The surface that the binder covers on this target, an ESAT-6-like protein from Nocardiaceae, is a long stretch of helices and adjoining loops, with aliphatic and aromatic side chains lying among charged ones. The binder is an 86-residue minibinder built around two helices. All the structures and binding effects described here were computed, not measured.

Target sequence: MRCDPEQMHATATRISDLADEFWDDVETLRRDAESLMTAEWTGDASRTHAALWAEWVDSARQVAGALTEDAGLLHQAATEYRRTDDQNAGSISGTRLNMDF

Starting binder: MKKELKKLSKKEKKNYLKIFEKFINYLDMFIEAWSELYEILKNSDNSSDLTEKLIKIPEKRLKLLFKAKKQTEKIAKVLKELIEEE

Modelled complex:
């Protein structure tokens, strides 16, 4: 079974769209949590809770950023698979896509 | 974390649970998409350098996604338990 560039493009697009939606919802949660902590909770407990939420949001932000970058790399890879197949070279060279993976 | 989440009203706990369950659904859809890509690359007859480099992407991302899902599920579980205790 060989790699299907069109399926890679479709998957990359789906990942990018989901990452954008995910990021928007993460920002909404961050704002809601910050508003709750400043309005409802005070003192050391509020600051400890804020640090927990900030850690979770930072982890979620890293996921969203990585997935967006990966989608771009997958689109480039799919294009290279397509171009090489069109040239009928018989094998795909890794040198064109020797990015940091 | 349980002590801090107890301070939320029942309405706030239910709202946050709904949001975290939505995030779990996103993470499941990401895991599905990356697993599909992993299988495409793993089952490829082409053992080129490109394929070997590309397969590392879903391997790394699946690890990140499962870790994030476990963290999110832990928070959601605590919220469910607190809501049921009321």
């Amino acid at each position: 079974m060989r790699c299907d560039p069109e399926q890679m493009h479709a998957t990359a697009t789906r990942i990018s769209d989901l990452a954008d939606e995910f990021w928007d919802d993460v920002e909404t949660l961050r704002r809601d949590a910050e508003s709750l902590m400043t309005a409802e909770w005070t003192g050391d407990a509020s600051r400890t809770h804020a640090a927990l939420w900030a850690e979770w949001v930072d982890s979620a932000r890293q996921v969203a950023g990585a997935l967006t970058e990966d989608a771009g790399l997958l689109h480039q890879a799919a294009t290279e698979y397509r171009r090489t197949d069109d040239q009928n070279a018989g094998s795909i060279s890794g040198t064109r896509l020797n990015m940091d993976f | 974390m349980k002590k801090e989440l107890k301070k939320l009203s029942k309405k706030e706990k239910k709202n946050y649970l709904k949001i975290f369950e939505k995030f779990i659904n996103y993470l499941d859809m990401f895991i599905e998409a990356w697993s599909e890509l992993y299988e495409i690359l793993k089952n490829s007859d082409n053992s080129s350098d490109l394929t070997e480099k590309l397969i590392k992407i879903p391997e790394k991302r699946l690890k990140l996604l499962f870790k994030a899902k476990k963290q999110t599920e832990k928070i959601a579980k605590v919220l469910k338990e607190l809501i049921e205790e009321e």

Predicted affinity after p.Ala33Glu, in the binder's first helix, stood far above that of the starting design. The starting binder could not be placed reliably on the target, whereas Glu33 now formed a salt bridge with target Arg14 and lay against target Ile15. Glutamate offers both a charged tip and a short nonpolar stem, which may have fixed the register of the helix. This variant became the best design so far.

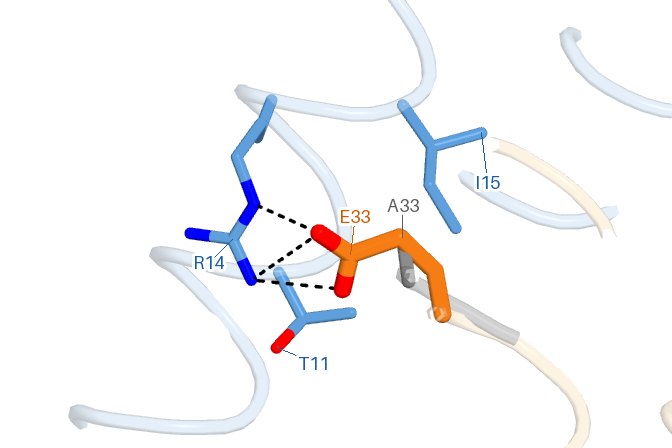
The p.Ala33Glu site with target Thr11, Arg14 and Ile15; in close-ups the old side chain is gray, the new one orange and target residues blue. Each close-up shows one of several predicted models, with close polar atoms joined by dashes; some don't hold up in repeat predictions, and the text doesn't count them.

Relative to the best design so far, p.Glu39Arg was predicted to bind worse, and it was dropped. Neither side chain at this first-helix position held a lasting contact with the target. Binder Phe20 lost target Leu29, among other distant changes, but nothing local explains the cost of reversing the charge.

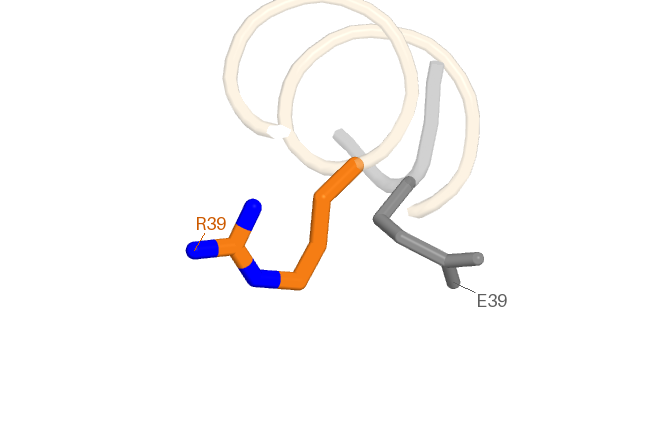
The p.Glu39Arg site, with no target residue near enough to draw.

The predicted effect of p.Phe20Ser with p.Gln71Asn, one in each helix, was much weaker binding. Binder Phe20 had nestled against target Leu29, Trp53 and Trp56, and binder Gln71 had hydrogen-bonded to target Ser59. The shorter replacements kept none of this, and the binder shifted. Stripping a ring from a hydrophobic patch seems costly, but the mutations were not separated, and both were discarded.

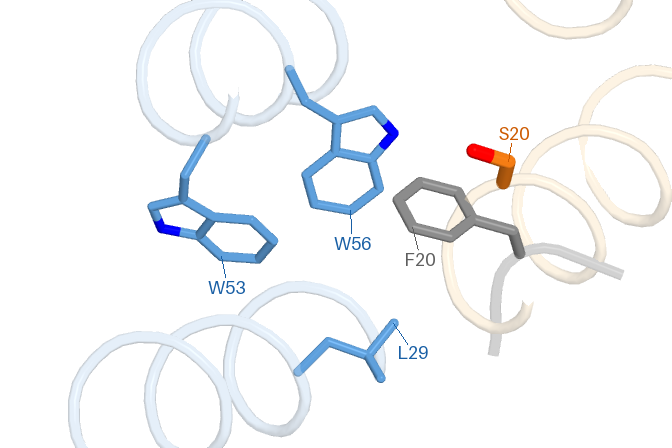
The p.Phe20Ser site with target Leu29, Trp53 and Trp56.

With p.Trp34Phe in the first helix, modelled binding went up. The tryptophan had contacted target Ile15, Leu67, Asp70 and Leu74, and phenylalanine retained all but Leu74. Elsewhere, binder Met29 reached target Leu18 and binder Leu54 reached target Met8, although binder Leu8 left target Trp41. A smaller ring may have let the helices settle more snugly. The mutation was carried forward.

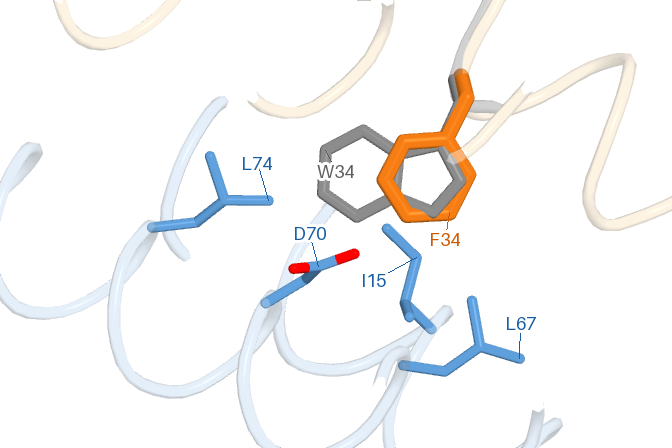
The p.Trp34Phe site with target Ile15, Leu67, Asp70 and Leu74.

For predicted binding, p.Ile57Gly in the second helix was very harmful. Isoleucine had rested on target Asp70 and Leu73, while glycine only grazed Asp70, and binder Leu54 lost target Tyr81 as well. Glycine removes the packing surface and tends to loosen a helix, and either could account for the result. Ile57 stayed.

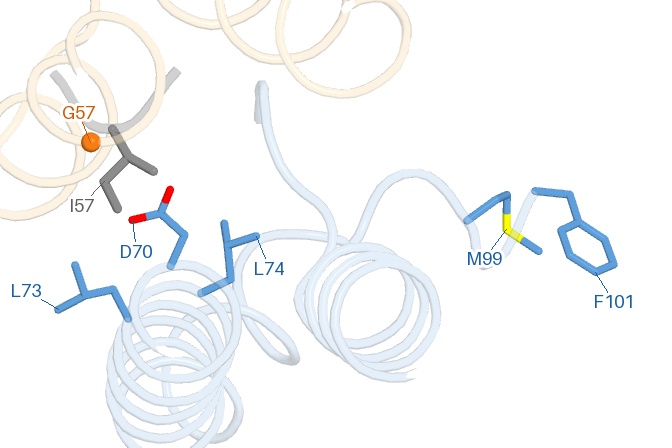
The p.Ile57Gly site with target Asp70, Leu73, Leu74, Met99 and Phe101.

Computed affinity after p.Glu4Lys and p.Ile40Met stood above that of the best design so far. In the binder's N-terminal loop, Lys4 gave up the contact Glu4 had made with target Thr48. In the first helix, Met40 brushed target Cys3, as isoleucine had, and also target Met8. Binder Leu8 regained target Trp41, and binder Leu64 and Leu65 met target Gln62 and Val63, respectively. The benefit may lie in this wider packing, though neither mutation can be credited alone. Both were kept.

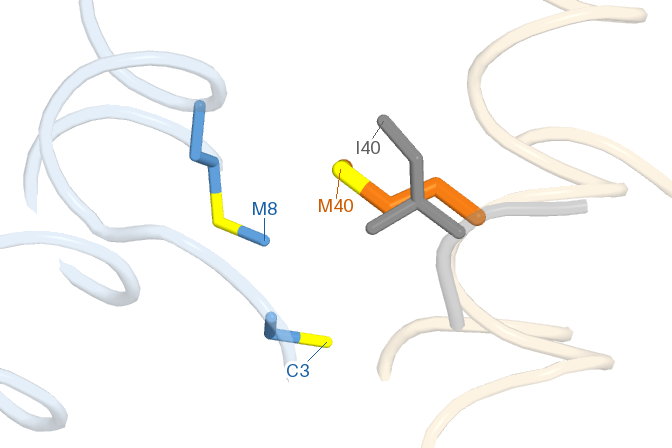
The p.Ile40Met site with target Cys3 and Met8.

Against that new best design, a variant carrying p.Tyr16His and p.Leu82Val was expected to bind worse. In the first helix, Tyr16 had covered target Leu29, Ala33 and Leu36, whereas histidine only skimmed the latter two. Near the end of the second helix, valine lost the hold that Leu82 had on target Trp41 and Thr42. Both mutations reduced nonpolar contact, so either might have been responsible, and neither was retained.

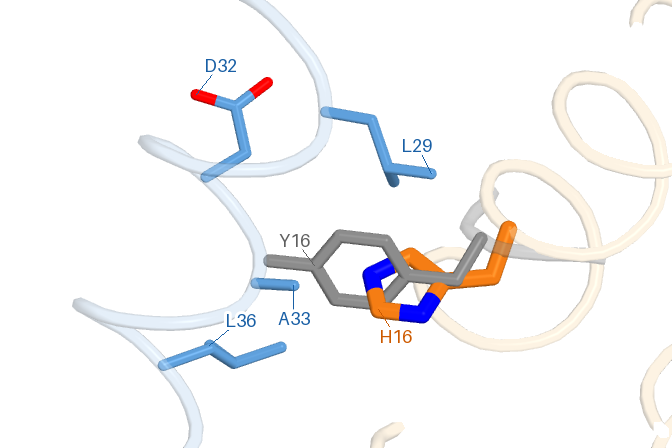
The p.Tyr16His site with target Leu29, Asp32, Ala33 and Leu36.

The computed effect of p.Leu27Phe with p.Asn46Asp was neither stronger nor weaker binding. In the first helix, Phe27 pressed against target Phe22 and Val63, where leucine had scarcely reached Val63. In the loop between the binder's helices, position 46 traded glancing contacts with target Arg2 and Cys3 for one with Met1, staying near target Tyr81. The added packing brought no net gain, and the pair was set aside.

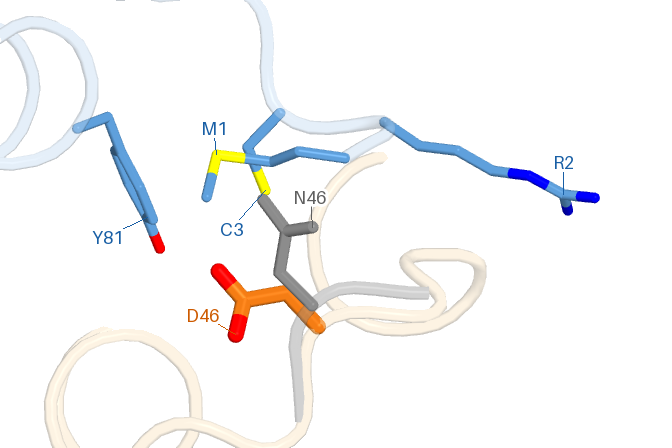
The p.Asn46Asp site with target Met1, Arg2, Cys3 and Tyr81.

With p.Leu37Pro in the first helix, predicted binding fell sharply. Proline kept the leucine's contact with target Leu74 and added target Thr11, but the binder moved, and its second helix lost contacts with target Met8, Gln62 and Ala77. Proline cannot donate a backbone hydrogen bond, so a distorted helix is a plausible cause. The variant was rejected.

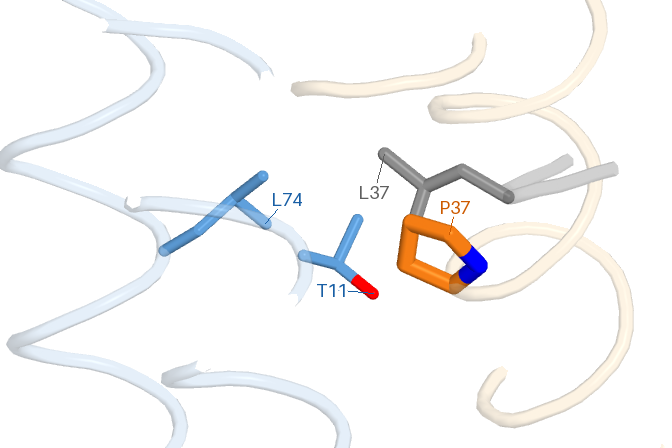
The p.Leu37Pro site with target Thr11 and Leu74.

For modelled binding, p.Leu5Ile in the N-terminal loop was essentially inconsequential, and it was not adopted. The side chain moved from target Thr38 to target Glu40, while binder Asp45 let go of target Met1. A loop can perhaps accommodate either isomer by finding a different neighbour.

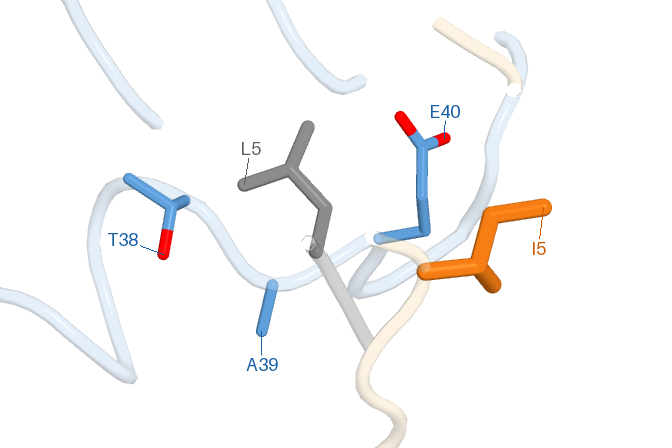
The p.Leu5Ile site with target Thr38, Ala39 and Glu40.

Predicted affinity after p.Asn15Lys stood about level with that of the best design so far. The asparagine, in the first helix, had no stable partner, whereas lysine formed a salt bridge with target Asp32. An exposed ion pair often barely repays the cost of shedding water, and binder Glu33 also lost its packing against target Arg14, so any gain may have been cancelled. Asn15 remained.

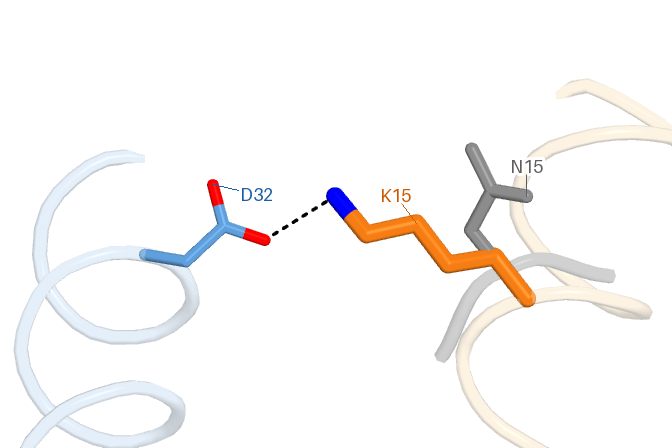
The p.Asn15Lys site with target Asp32.

Relative to the best design so far, p.Asp45Gly in the connecting loop was computed to bind about the same. Aspartate had lain against target Met1 and hydrogen-bonded to its backbone, and glycine kept none of that. Bonds to a presumably mobile chain end may be worth little. The mutation was not taken forward.

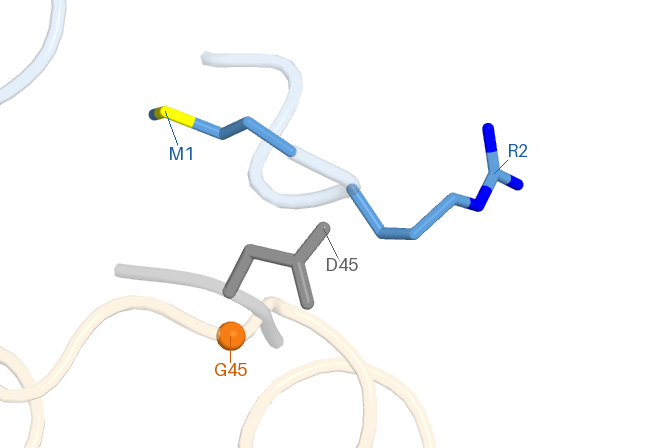
The p.Asp45Gly site with target Met1 and Arg2.

The expected effect of p.Met29Gln, in the first helix, was no real change in binding. Both side chains leaned on target Leu18, suggesting that glutamine's methylene groups supplied enough nonpolar surface there. Methionine was left in place.

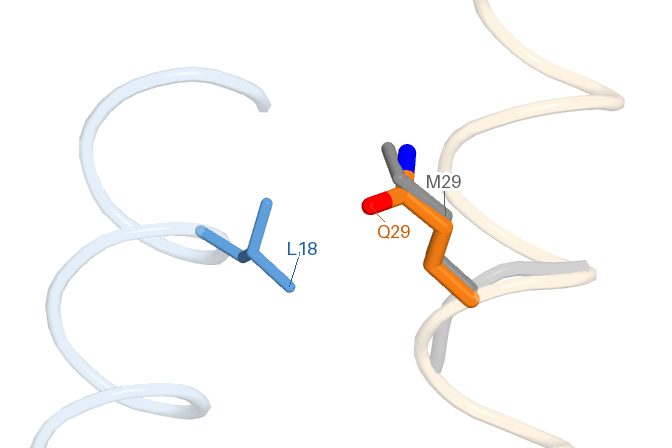
The p.Met29Gln site with target Leu18.

With p.Thr72Pro and p.Leu82Ala in the second helix, computed binding dropped steeply. Binder Thr72 had hydrogen-bonded to target Trp56, which proline merely brushed, and Ala82 lost the leucine's contacts with target Trp41 and Thr42. The binder changed position, pulling its Phe20 and Phe23 off target Leu29. A proline within the helix was the natural suspect, although this variant alone could not establish that. Neither mutation was kept.

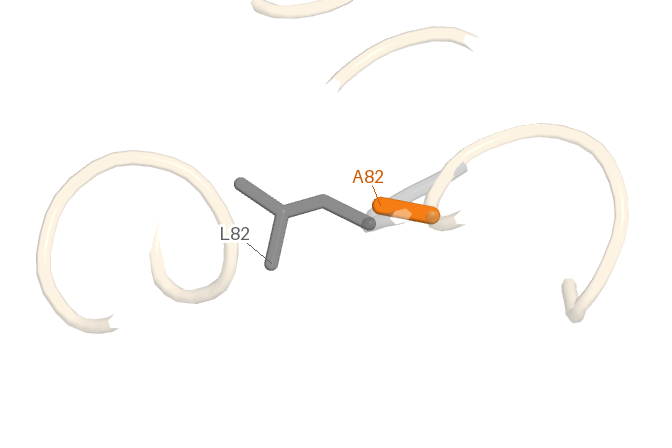
The p.Leu82Ala site, with the old binder laid onto the new pose and no target residue near enough to draw.

For predicted binding, p.Arg61Tyr in the second helix was severely damaging. Both side chains lay against target Ala66, Leu67 and Asp70, but tyrosine replaced the salt bridge to Asp70 with hydrogen bonds to that residue and to the Ala66 backbone. Binder Phe34 and Ile57 also lost touch with target Asp70. The site appears to prefer a flexible cation to a rigid, neutral ring, and Arg61 was retained.

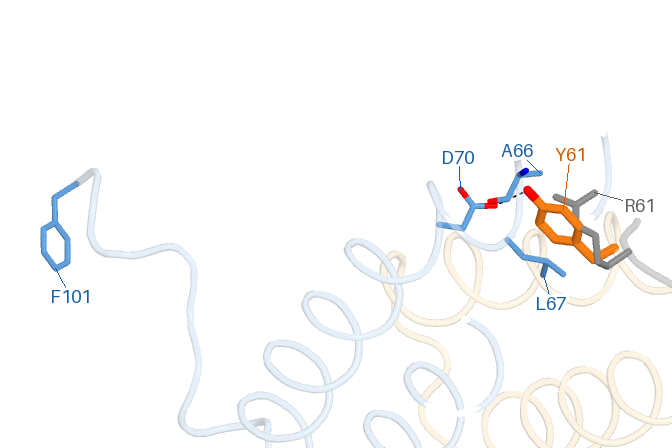
The p.Arg61Tyr site with target Ala66, Leu67, Asp70 and Phe101.

Modelled affinity after p.Leu82Ala alone stood roughly level with that of the best design so far, which stayed unchanged. Alanine only grazed target Trp41 and Thr42, so the leucine's fuller contact seemed dispensable. By inference, the earlier losses in variants that altered binder position 82 owed more to p.Thr72Pro and, less certainly because valine was never tried alone, to p.Tyr16His.

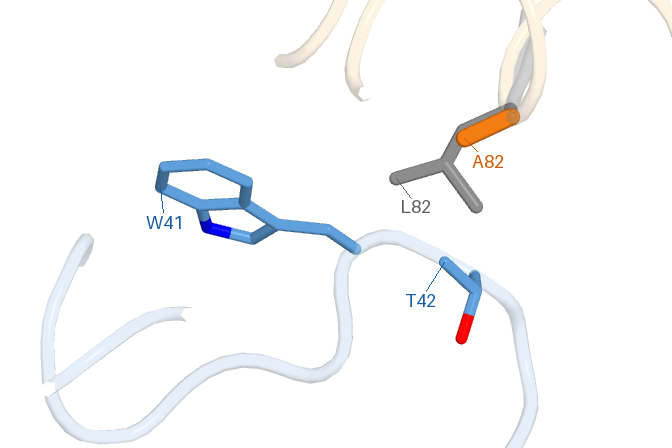
The p.Leu82Ala site with target Trp41 and Thr42.

Compared with the best design so far, p.Leu41Thr was predicted to bind much the same. Late in the first helix, leucine had made only faint contact with target Cys3, Met8 and Tyr81, and threonine kept just the touch on Cys3. There was apparently little to lose here, even with some packing gone elsewhere. The variant was not adopted.

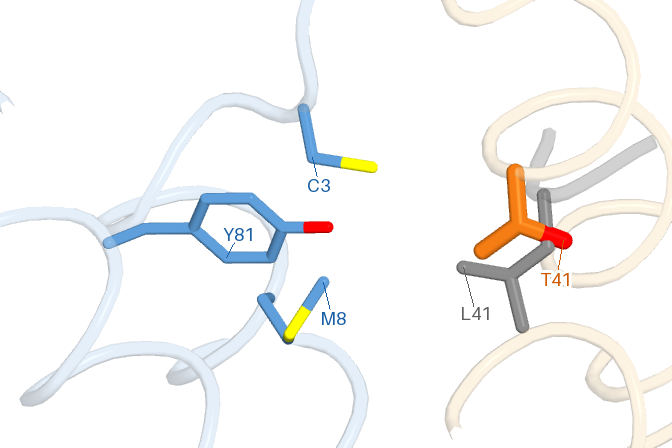
The p.Leu41Thr site with target Cys3, Met8 and Tyr81.

The modelled effect of p.Lys2Glu was that binding became neither noticeably stronger nor weaker. Neither residue engaged the target consistently from the binder's N-terminal loop, which fits an indifference to charge at this position. Lys2 stayed.

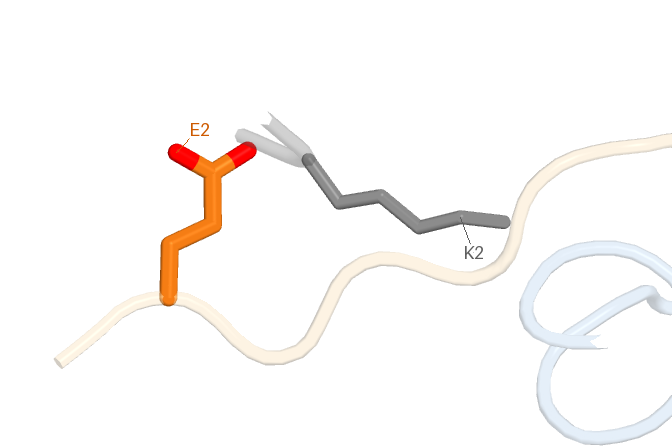
The p.Lys2Glu site, with the old binder laid onto the new pose and no target residue near enough to draw.

With p.Ile19Val in the first helix, predicted binding went down. Isoleucine had contacted target Leu29, and valine reached target Trp53 and Trp56 as well. However, the binder had shifted, its Tyr16 and Phe20 leaving target Leu29 and its Leu8 leaving target Trp41. The smaller residue seems to have gained partners at its neighbours' expense, and it was discarded.

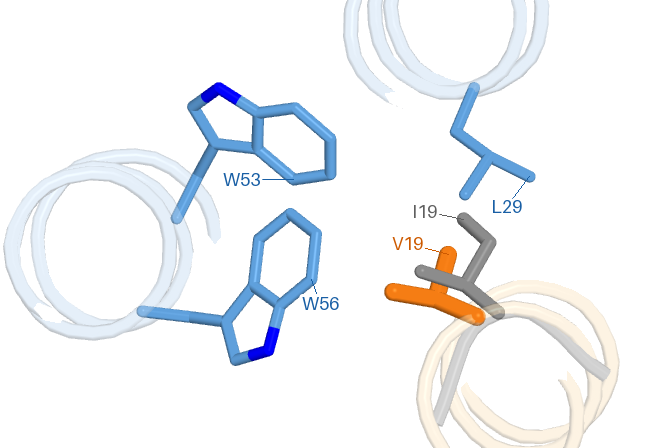
The p.Ile19Val site with target Leu29, Trp53 and Trp56, the old binder laid onto the new pose.

The best design overall therefore carried p.Glu4Lys, p.Ala33Glu, p.Trp34Phe and p.Ile40Met. It had a confidently modelled interface and was predicted to bind far better than the starting design.

Final binder: MKKKLKKLSKKEKKNYLKIFEKFINYLDMFIEEFSELYEMLKNSDNSSDLTEKLIKIPEKRLKLLFKAKKQTEKIAKVLKELIEEE

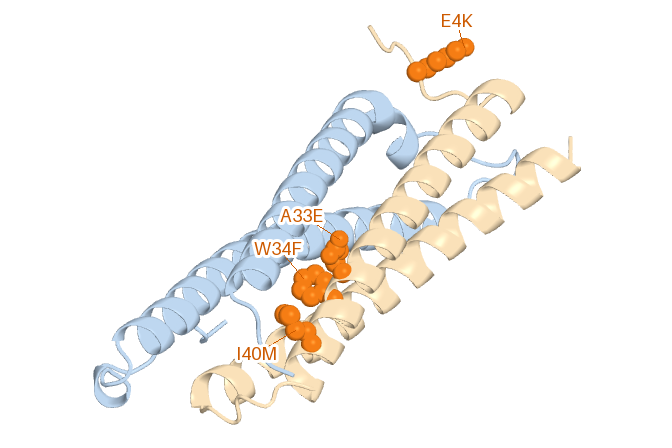
The final complex, with the target pale blue, the binder pale orange and the side chains that differ from the start as orange spheres.

On this target, the predictions favor long hydrophobic contact supported by well-placed charges: an acid at binder position 33 facing target Arg14, and arginine at binder position 61 facing target Asp70. Around these, they favor phenylalanine over tryptophan at binder position 34, against target Ile15 and Leu67, and a substantial aliphatic side chain at binder position 57, against target Leu73. Farther along, the patch around target Leu29, Trp53 and Trp56 appears to suit large, mostly nonpolar residues, supplied by binder Tyr16, Ile19, Phe20 and Phe23, although only Ile19 was tested alone.

The predictions tolerated the substitutions tried at binder positions 2, 5, 15, 29, 41 and 45, and alanine at 82. They disfavor proline within either helix, glycine at a packed helical position, smaller side chains over target Leu29 and, for unclear reasons, arginine at binder position 39. They also give little reason to pursue an extra local contact if it displaces the packing around it.